Side-chain recognition of a DUF4369 domain protein by a minibinder

The target is a DUF4369 domain-containing protein from Parabacteroides, possibly one domain of it.

Target sequence: MKRFYLFLSILFLTIFMSSCSNDPSNPSPEEGYSKLIIKAETKSANEPTEEIIFTGDDILWFNGTTKEIRFKDNYYQQNSISLYANIKFYLDDKYLFSTLTRVSDVNSQIFNSPVFYYSIIENKFFINDGYPDIAVLGSLTEIQKIRDENMQAIANEWDKFIGYMKKVNKYKE

Starting binder, 77 residues: DEVKRAFLRFYKDQRPRLKEIIEDLREQIAEEEEEVRENPTPEAIAKLAKSIDRLEFLEEHLAELEANIEELEEELA

This is the structural model for those sequences.
């Protein structure tokens, strides 16, 4: 049984101590059998476990221009996204990267690292390099530079995710 | 303060749109309630329950949005 080292209740604790470990490796877009799994740690303080919250099969598509991810059933429409502080992406049982989770229309914090968020108004989910969208912040170049650096830190793993979406014909532009 | 003003503008733009969504959902719930009264199938009951859960979700987030607007207005005053 795997140990979860991201074991913290948001209700009782300060900001997550984030430790992102990125292995620089070249993705292989030609892998014939790829299994994308997204896991989150439960909020239970007594026995935190990781659970699968969605898989590649739940996804209709990801749009690389708009950053929208569309699910077959709007899987997170019923407030499930607020149960988690972050989520982890795995491809073929190999950890790729993590994102924070947010419900976008009610949070005033700026995040300059990868985030999975739900827009209540648009009823849409996004995976983007930060929150809010840089256009909301007047396209400040200093903020965009920080976001670019954080994305560069996971570029190889992100490319594997994009390669998976292209391979299964679920990538749009 | 520039970033806070950007958030305040964004939230103030979202507030009336979220209120309209909530109002539309209340109307939808009224229609679904009538459907259940006339034909209480498991499918109709489940649809109504889902809509009520959605309304609770939206109302909670509207309250949080309004609190964030008030907080930002105080910080920028």
């Amino acid at each position: 049984m795997k140990r979860f080292y991201l074991f913290l209740s948001i209700l009782f604790l300060t900001i997550f101590m984030s430790s992102c470990s990125n292995d620089p490796s070249n993705p292989s877009p030609e892998e014939g059998y790829s299994k994308l799994i997204i896991k989150a740690e439960t909020k239970s303080a007594n026995e935190p476990t990781e659970e699968i919250i969605f898989t590649g099969d739940d996804i209709l598509w990801f749009n690389g221009t708009t950053k929208e991810i569309r699910f077959k059933d709007n899987y997170y429409q019923q407030n499930s996204i607020s149960l988690y502080a972050n989520i982890k992406f795995y491809l073929d049982d190999k950890y790729l990267f993590s994102t924070l989770t947010r419900v976008s229309d009610v949070n005033s914090q700026i995040f300059n690292s990868p985030v999975f968020y739900y827009s209540i108004i648009e009823n849409k989910f996004f995976i983007n390099d930060g929150y809010p969208d840089i256009a909301v912040l007047g396209s400040l170049t200093e903020i965009q530079k920080i976001r670019d650096e954080n994305m560069q830190a996971i570029a190889n793993e992100w490319d594997k995710f994009i390669g998976y979406m292209k391979k299964v014909n679920k990538y749009k532009e | 303060d520039e970033v806070k003003r950007a958030f305040l503008r964004f939230y103030k733009d979202q507030r009336p749109r979220l209120k309209e969504i909530i109002e539309d959902l209340r109307e939808q719930i009224a229609e679904e309630e009538e459907e259940v009264r006339e034909n209480p199938t498991p499918e109709a009951i489940a649809k109504l329950a889902k809509s009520i859960d959605r309304l609770e979700f939206l109302e909670e987030h509207l309250a949080e949005l309004e609190a964030n607007i008030e907080e930002l207005e105080e910080e920028l005053a």

The binder lays two helices against the target. On the first, Phe7 and Tyr11 meet the target's Asn107–Ile110 loop, while Gln14, Arg17 and Ile21 touch its Ile121. On the second, Arg54 and Phe57 reach target Tyr118, and His61, Glu64 and Asn68 gather around target Val106. All structures and binding outcomes here are predictions, with no measured affinities behind them.

Changes are always in the binder. Each mutant is compared with the parent sequence, the best design up to that point.

1. Arg54 to Lys with Glu64 to Thr reduces predicted binding. In the parent sequence, Arg54 hydrogen-bonds to target Tyr118 and Glu64 rests against target Val106. Both replacements have less reach, but the mutant cannot be placed reliably on the target, so the cause remains open.

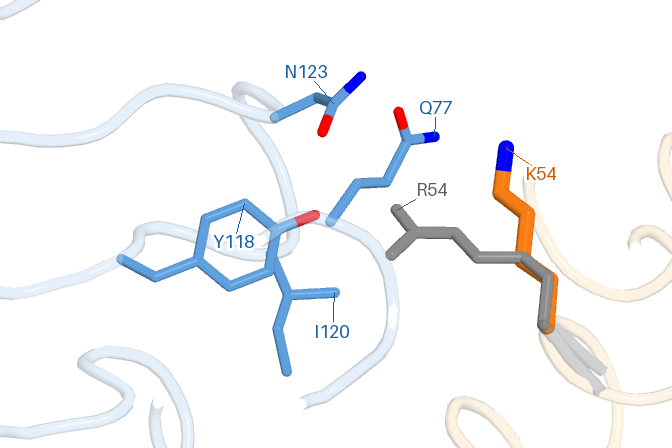
Arg54 to Lys, with the mutant laid onto the earlier pose near target Tyr118 and Ile120; in close-ups the old side chain is gray, the new one orange and the target blue. Here and below, any dashes link polar atoms that lie close in one sampled model; a bond that most other predictions lack is treated as absent in the text.

2. Lys50 to His leaves predicted binding essentially unchanged. This second-helix lysine has no persistent partner, whereas the histidine ring lies against target Tyr75. Binder Gln14 and Phe57 also pick up target Asp105 and Val103, respectively, yet the added contacts bring no clear benefit.

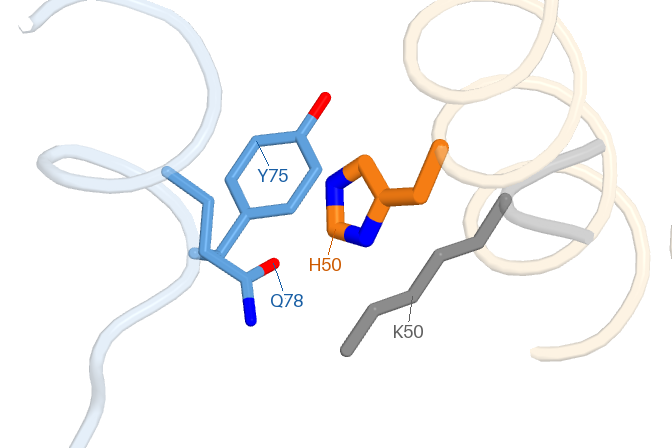
Lys50 to His beside target Tyr75 and Gln78.

3. With His61 to Lys, computed binding holds about level. Histidine touches target Val103, Val106 and Ile120, and lysine keeps the latter two. Its hydrocarbon stem probably substitutes for the ring on this nonpolar patch.

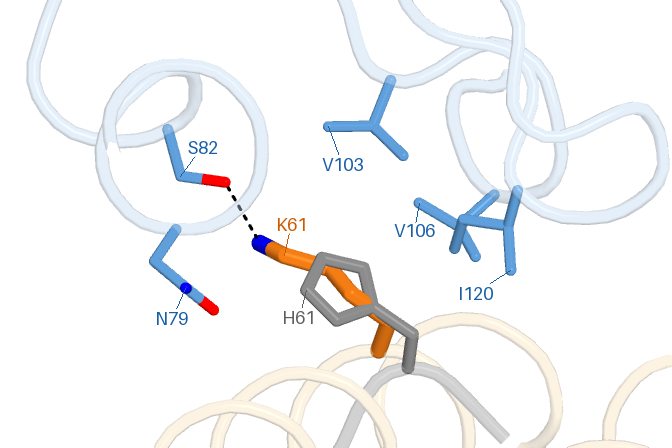
His61 to Lys among target Val103, Val106 and Ile120.

4. Val3 to Pro with Arg17 to Ser makes little difference to predicted binding. Valine packs against target Ile110, which proline only grazes, along with Leu137. Serine retains arginine's contact with target Ile121, and binder Phe7 gains target Tyr131. Neither original side chain appears essential.

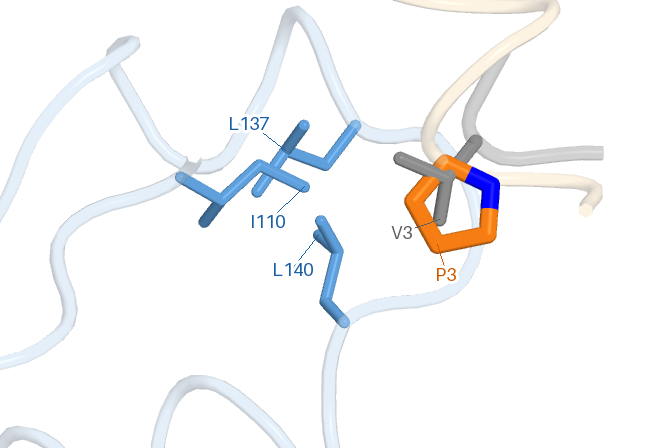
Val3 to Pro near target Ile110, Leu137 and Leu140.

5. Tyr11 to His improves predicted binding greatly. Tyrosine hydrogen-bonds to the backbone of target Asn107 and Ser108. Histidine instead bonds to Ser108 and the backbone of Val106, against which it also packs. Along the same helix, Phe7 gains target Tyr131, Phe10 gains target Asp105, and Gln14 bonds to the Asp105 backbone. The smaller ring, able to donate and accept hydrogen bonds, may let the helix settle closer. This mutant becomes the parent sequence.

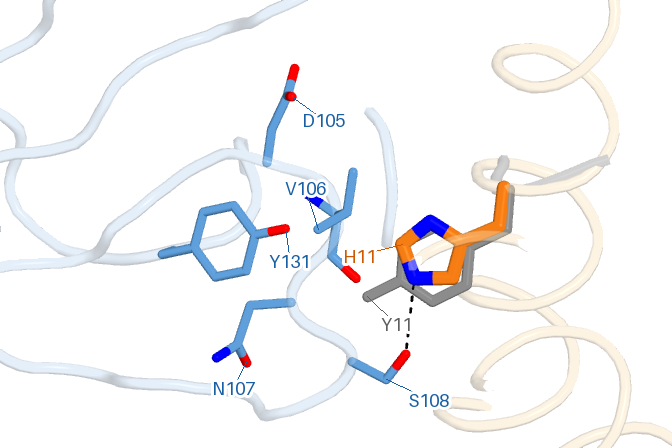
Tyr11 to His beside target Asp105, Val106, Asn107 and Ser108.

6. On changing Lys50 to Tyr, computed binding goes down. Tyrosine contacts target Tyr75 where lysine has no lasting partner, so the contacts do not explain the decline. As with histidine, a ring here brings no advantage.

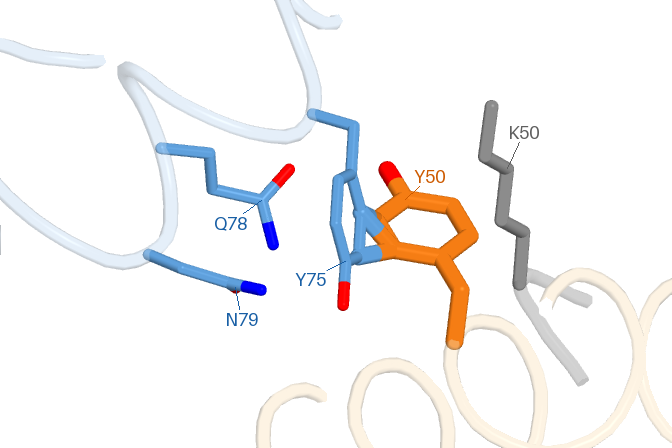
Lys50 to Tyr near target Tyr75, Gln78 and Asn79.

7. Phe7 to Met with Leu65 to Ala makes the modelled interface deteriorate. Methionine keeps target Ser108, Ile110 and Pro132 and adds Leu137, but gives up Gln109 and Tyr131. Alanine, like leucine, touches target Val106. Binder His11 trades its bond to Ser108 for one to the Asp105 backbone, which Gln14 releases. A flexible chain may brace the loop less well than a ring, although either change could be responsible.

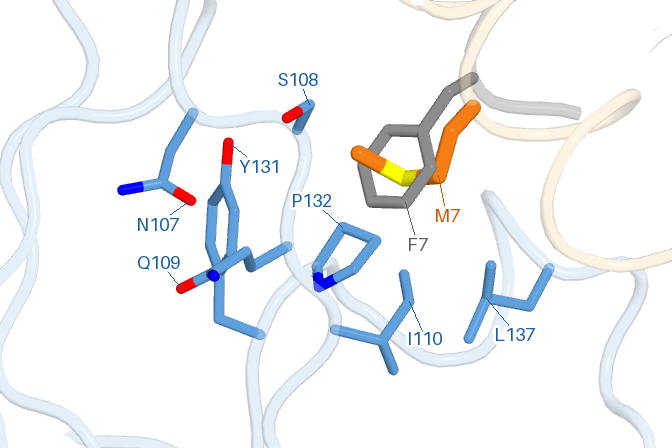
Phe7 to Met among target Ser108, Ile110, Tyr131 and Pro132.

8. Phe7 to Thr with Phe57 to Tyr sharply reduces predicted binding. In the parent sequence, Phe7 spans the target's Ser108–Ile110 segment, Tyr131 and Pro132, while Phe57 meets target Gln78 and Tyr118. No dependable pose emerges for the mutant. Losing the ring at position 7 is a plausible cause, but the added hydroxyl at 57 may also matter.

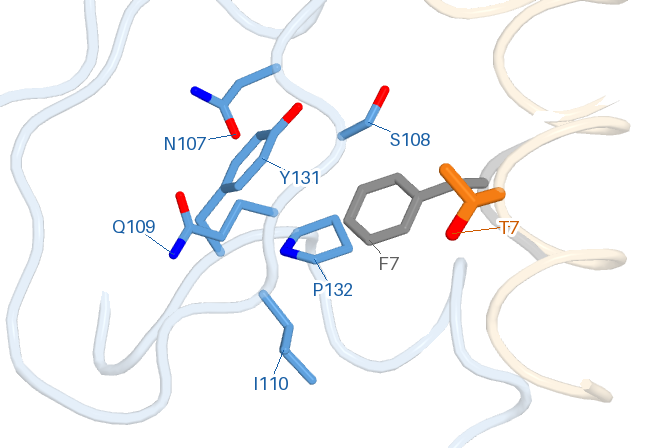
Phe7 to Thr, with the mutant laid onto the earlier pose near target Ser108, Ile110 and Pro132.

9. With Glu64 to Gln and Leu65 to Thr, computed binding falls steeply. Glutamine preserves glutamate's contact with target Val106, but threonine merely brushes Val106 and Asp105. Binder Gln14 loses its bonds to Asp105, and Phe7 leaves target Tyr131. Poorer nonpolar cover of Val106 may unsettle the fit, though the effect of removing a charge cannot be separated from it.

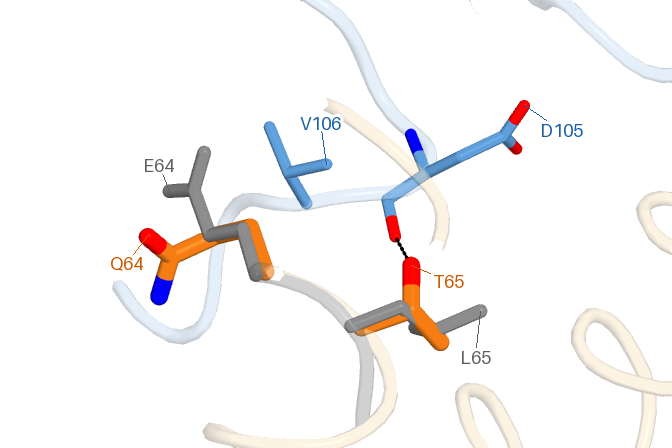
Glu64 to Gln and Leu65 to Thr near target Asp105 and Val106, with the old binder laid onto the new pose.

10. Phe7 to Asn greatly reduces predicted binding. The ring's broad packing gives way to a hydrogen bond with the target's Ser108 backbone. Binder His11 and Gln14 lose their respective bonds to Ser108 and the Asp105 backbone. This lone change suggests that a small polar group cannot replace the ring's surface.

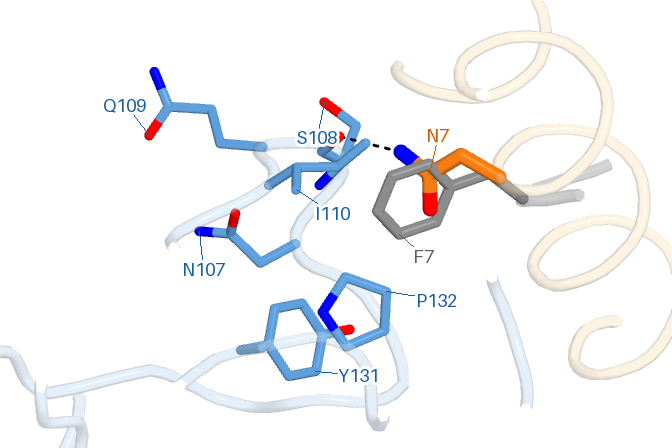
Phe7 to Asn near target Ser108, Gln109, Ile110 and Pro132.

11. The modelled interface deteriorates markedly with His11 to Phe and Asn68 to Glu. Phenylalanine lies along target Asp105 through Ser108 but cannot form histidine's hydrogen bonds. Glutamate bonds to target Ser108, whereas asparagine bonds to the Val106 backbone. Both changes remove a donor, which may leave backbone carbonyls unsatisfied.

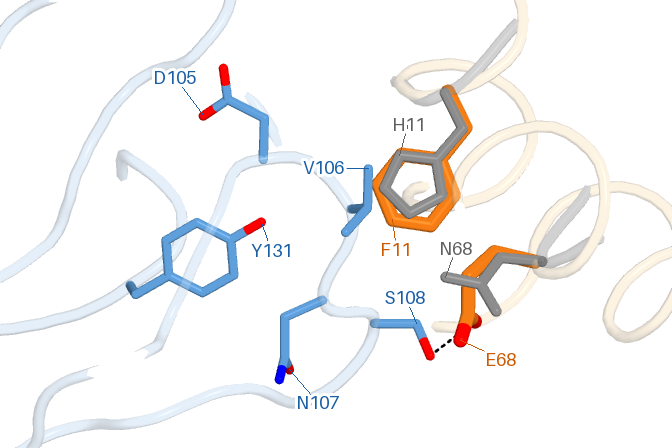
His11 to Phe and Asn68 to Glu around target Val106 and Ser108, with the old binder laid onto the new pose.

12. Val3 to Phe with Phe7 to Leu lowers computed binding by a wide margin. Where valine only skims target Leu137, Phe3 reaches Ile110 and Leu140. Leu7, however, retains just Ser108 of the old ring's partners, and binder Phe10 loses target Asp105. A ring one turn away apparently cannot compensate, though the changes are not tested separately.

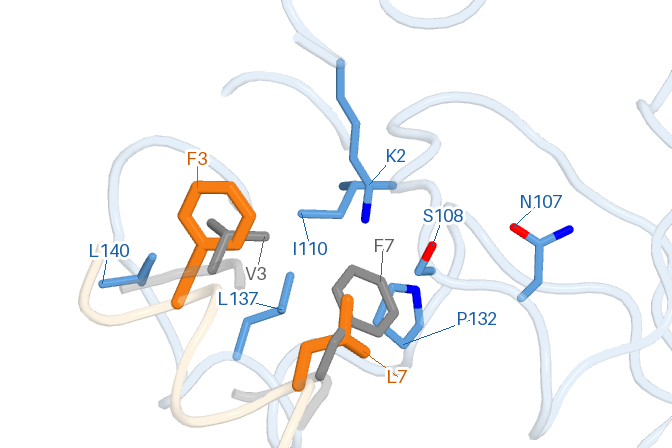
Phe7 to Leu and Val3 to Phe near target Ser108, Ile110 and Leu140.

13. Ala6 to Tyr with Leu18 to Val improves predicted binding. Alanine touches target Leu137, while tyrosine packs against target Val136, taking over from binder Phe10. Leucine's contact with target Ile121 fades with valine, but binder Ile21 gains target Ile120. His11 also bonds to the target's Asp105 backbone in place of Gln14. The large ring plausibly covers nonpolar surface that a methyl cannot. Both changes enter the parent sequence.

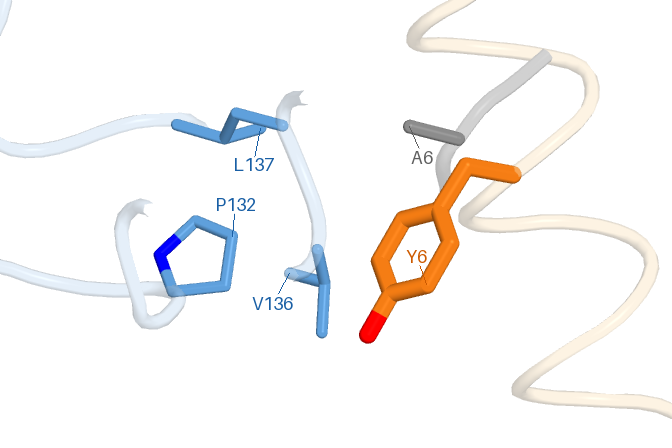
Ala6 to Tyr near target Pro132, Val136 and Leu137.

14. When Tyr6 is returned to Ala, computed binding drops sharply. Alanine scarcely reaches target Val136, and Phe10 resumes that contact. Binder Gln14 loses its hydrogen bond to target Asp105, and Lys50 its salt bridge to target Asp73. Because Val18 remains, this reversal points to Tyr6 as the source of the preceding gain.

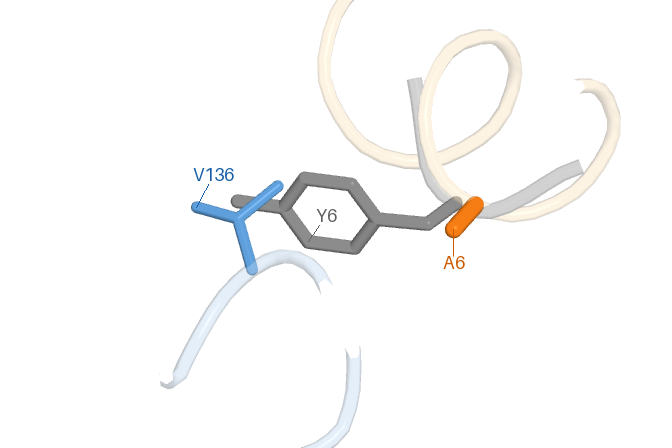
Tyr6 to Ala beside target Val136, with the old binder laid onto the new pose.

15. Ile21 to Val with Lys50 to His reduces predicted binding. The shorter valine makes only marginal contact with isoleucine's partners, target Ile120 and Ile121. Histidine keeps target Tyr75 but lacks the salt bridge that lysine forms with target Asp73 in this parent sequence. That bridge is absent in mutant 2, which may explain why histidine is tolerated there; here either loss could count.

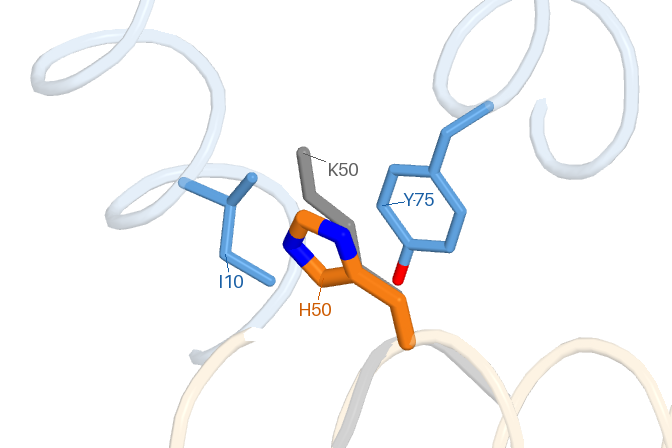
Lys50 to His near target Tyr75, with the old binder laid onto the new pose.

16. Predicted binding is about the same after Arg9 to Ala. Neither side chain at this first-helix position contacts the target consistently, which probably explains the tolerance. The parent sequence keeps Arg9.

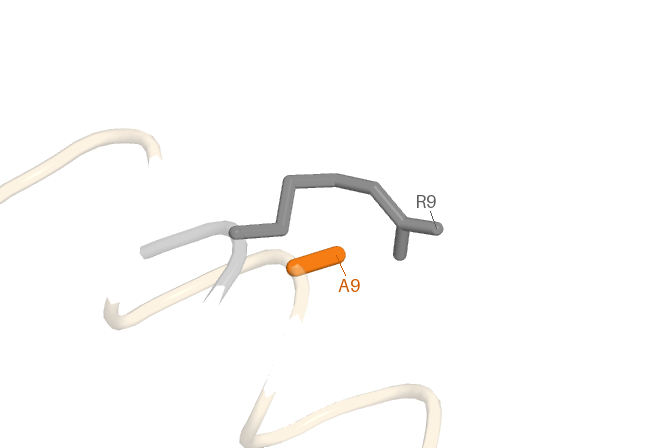
Arg9 to Ala, with no target residue close enough to be drawn.

The best design is mutant 13, which carries Tyr6, His11 and Val18. Its predicted binding is far better than that of the starting binder, and its interface is modelled with confidence.

Final sequence: DEVKRYFLRFHKDQRPRVKEIIEDLREQIAEEEEEVRENPTPEAIAKLAKSIDRLEFLEEHLAELEANIEELEEELA

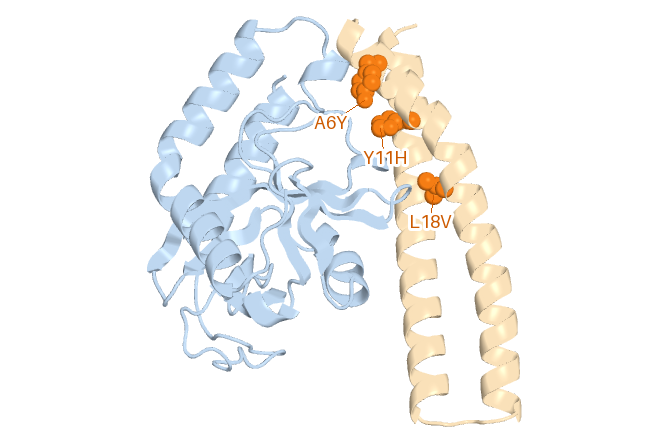
The final complex, with the target pale blue, the binder pale orange and side chains that differ from the start as orange spheres.

Against this target, the predictions favor three features on the binder's first helix: a large ring at position 6 to cover target Val136, phenylalanine at 7 against the Asn107–Gln109 segment and Pro132, and histidine at 11 to hydrogen-bond along Asp105–Ser108. The case for His11 and Tyr6, and for Phe7 over asparagine, rests on single changes.

The supporting positions are less certain, since the losses there come mostly from paired changes. The models favor keeping Ile21 against target Ile120 and Ile121, Lys50 near Asp73, Arg54 and Phe57 near Gln78, and Glu64, Leu65 and Asn68 around Val106. Positions 3, 9, 17 and 61 tolerate the replacements in mutants 3, 4 and 16. The predictions argue against smaller or nonaromatic residues at 7, larger rings at 11, and adding a ring at 50 merely to touch target Tyr75.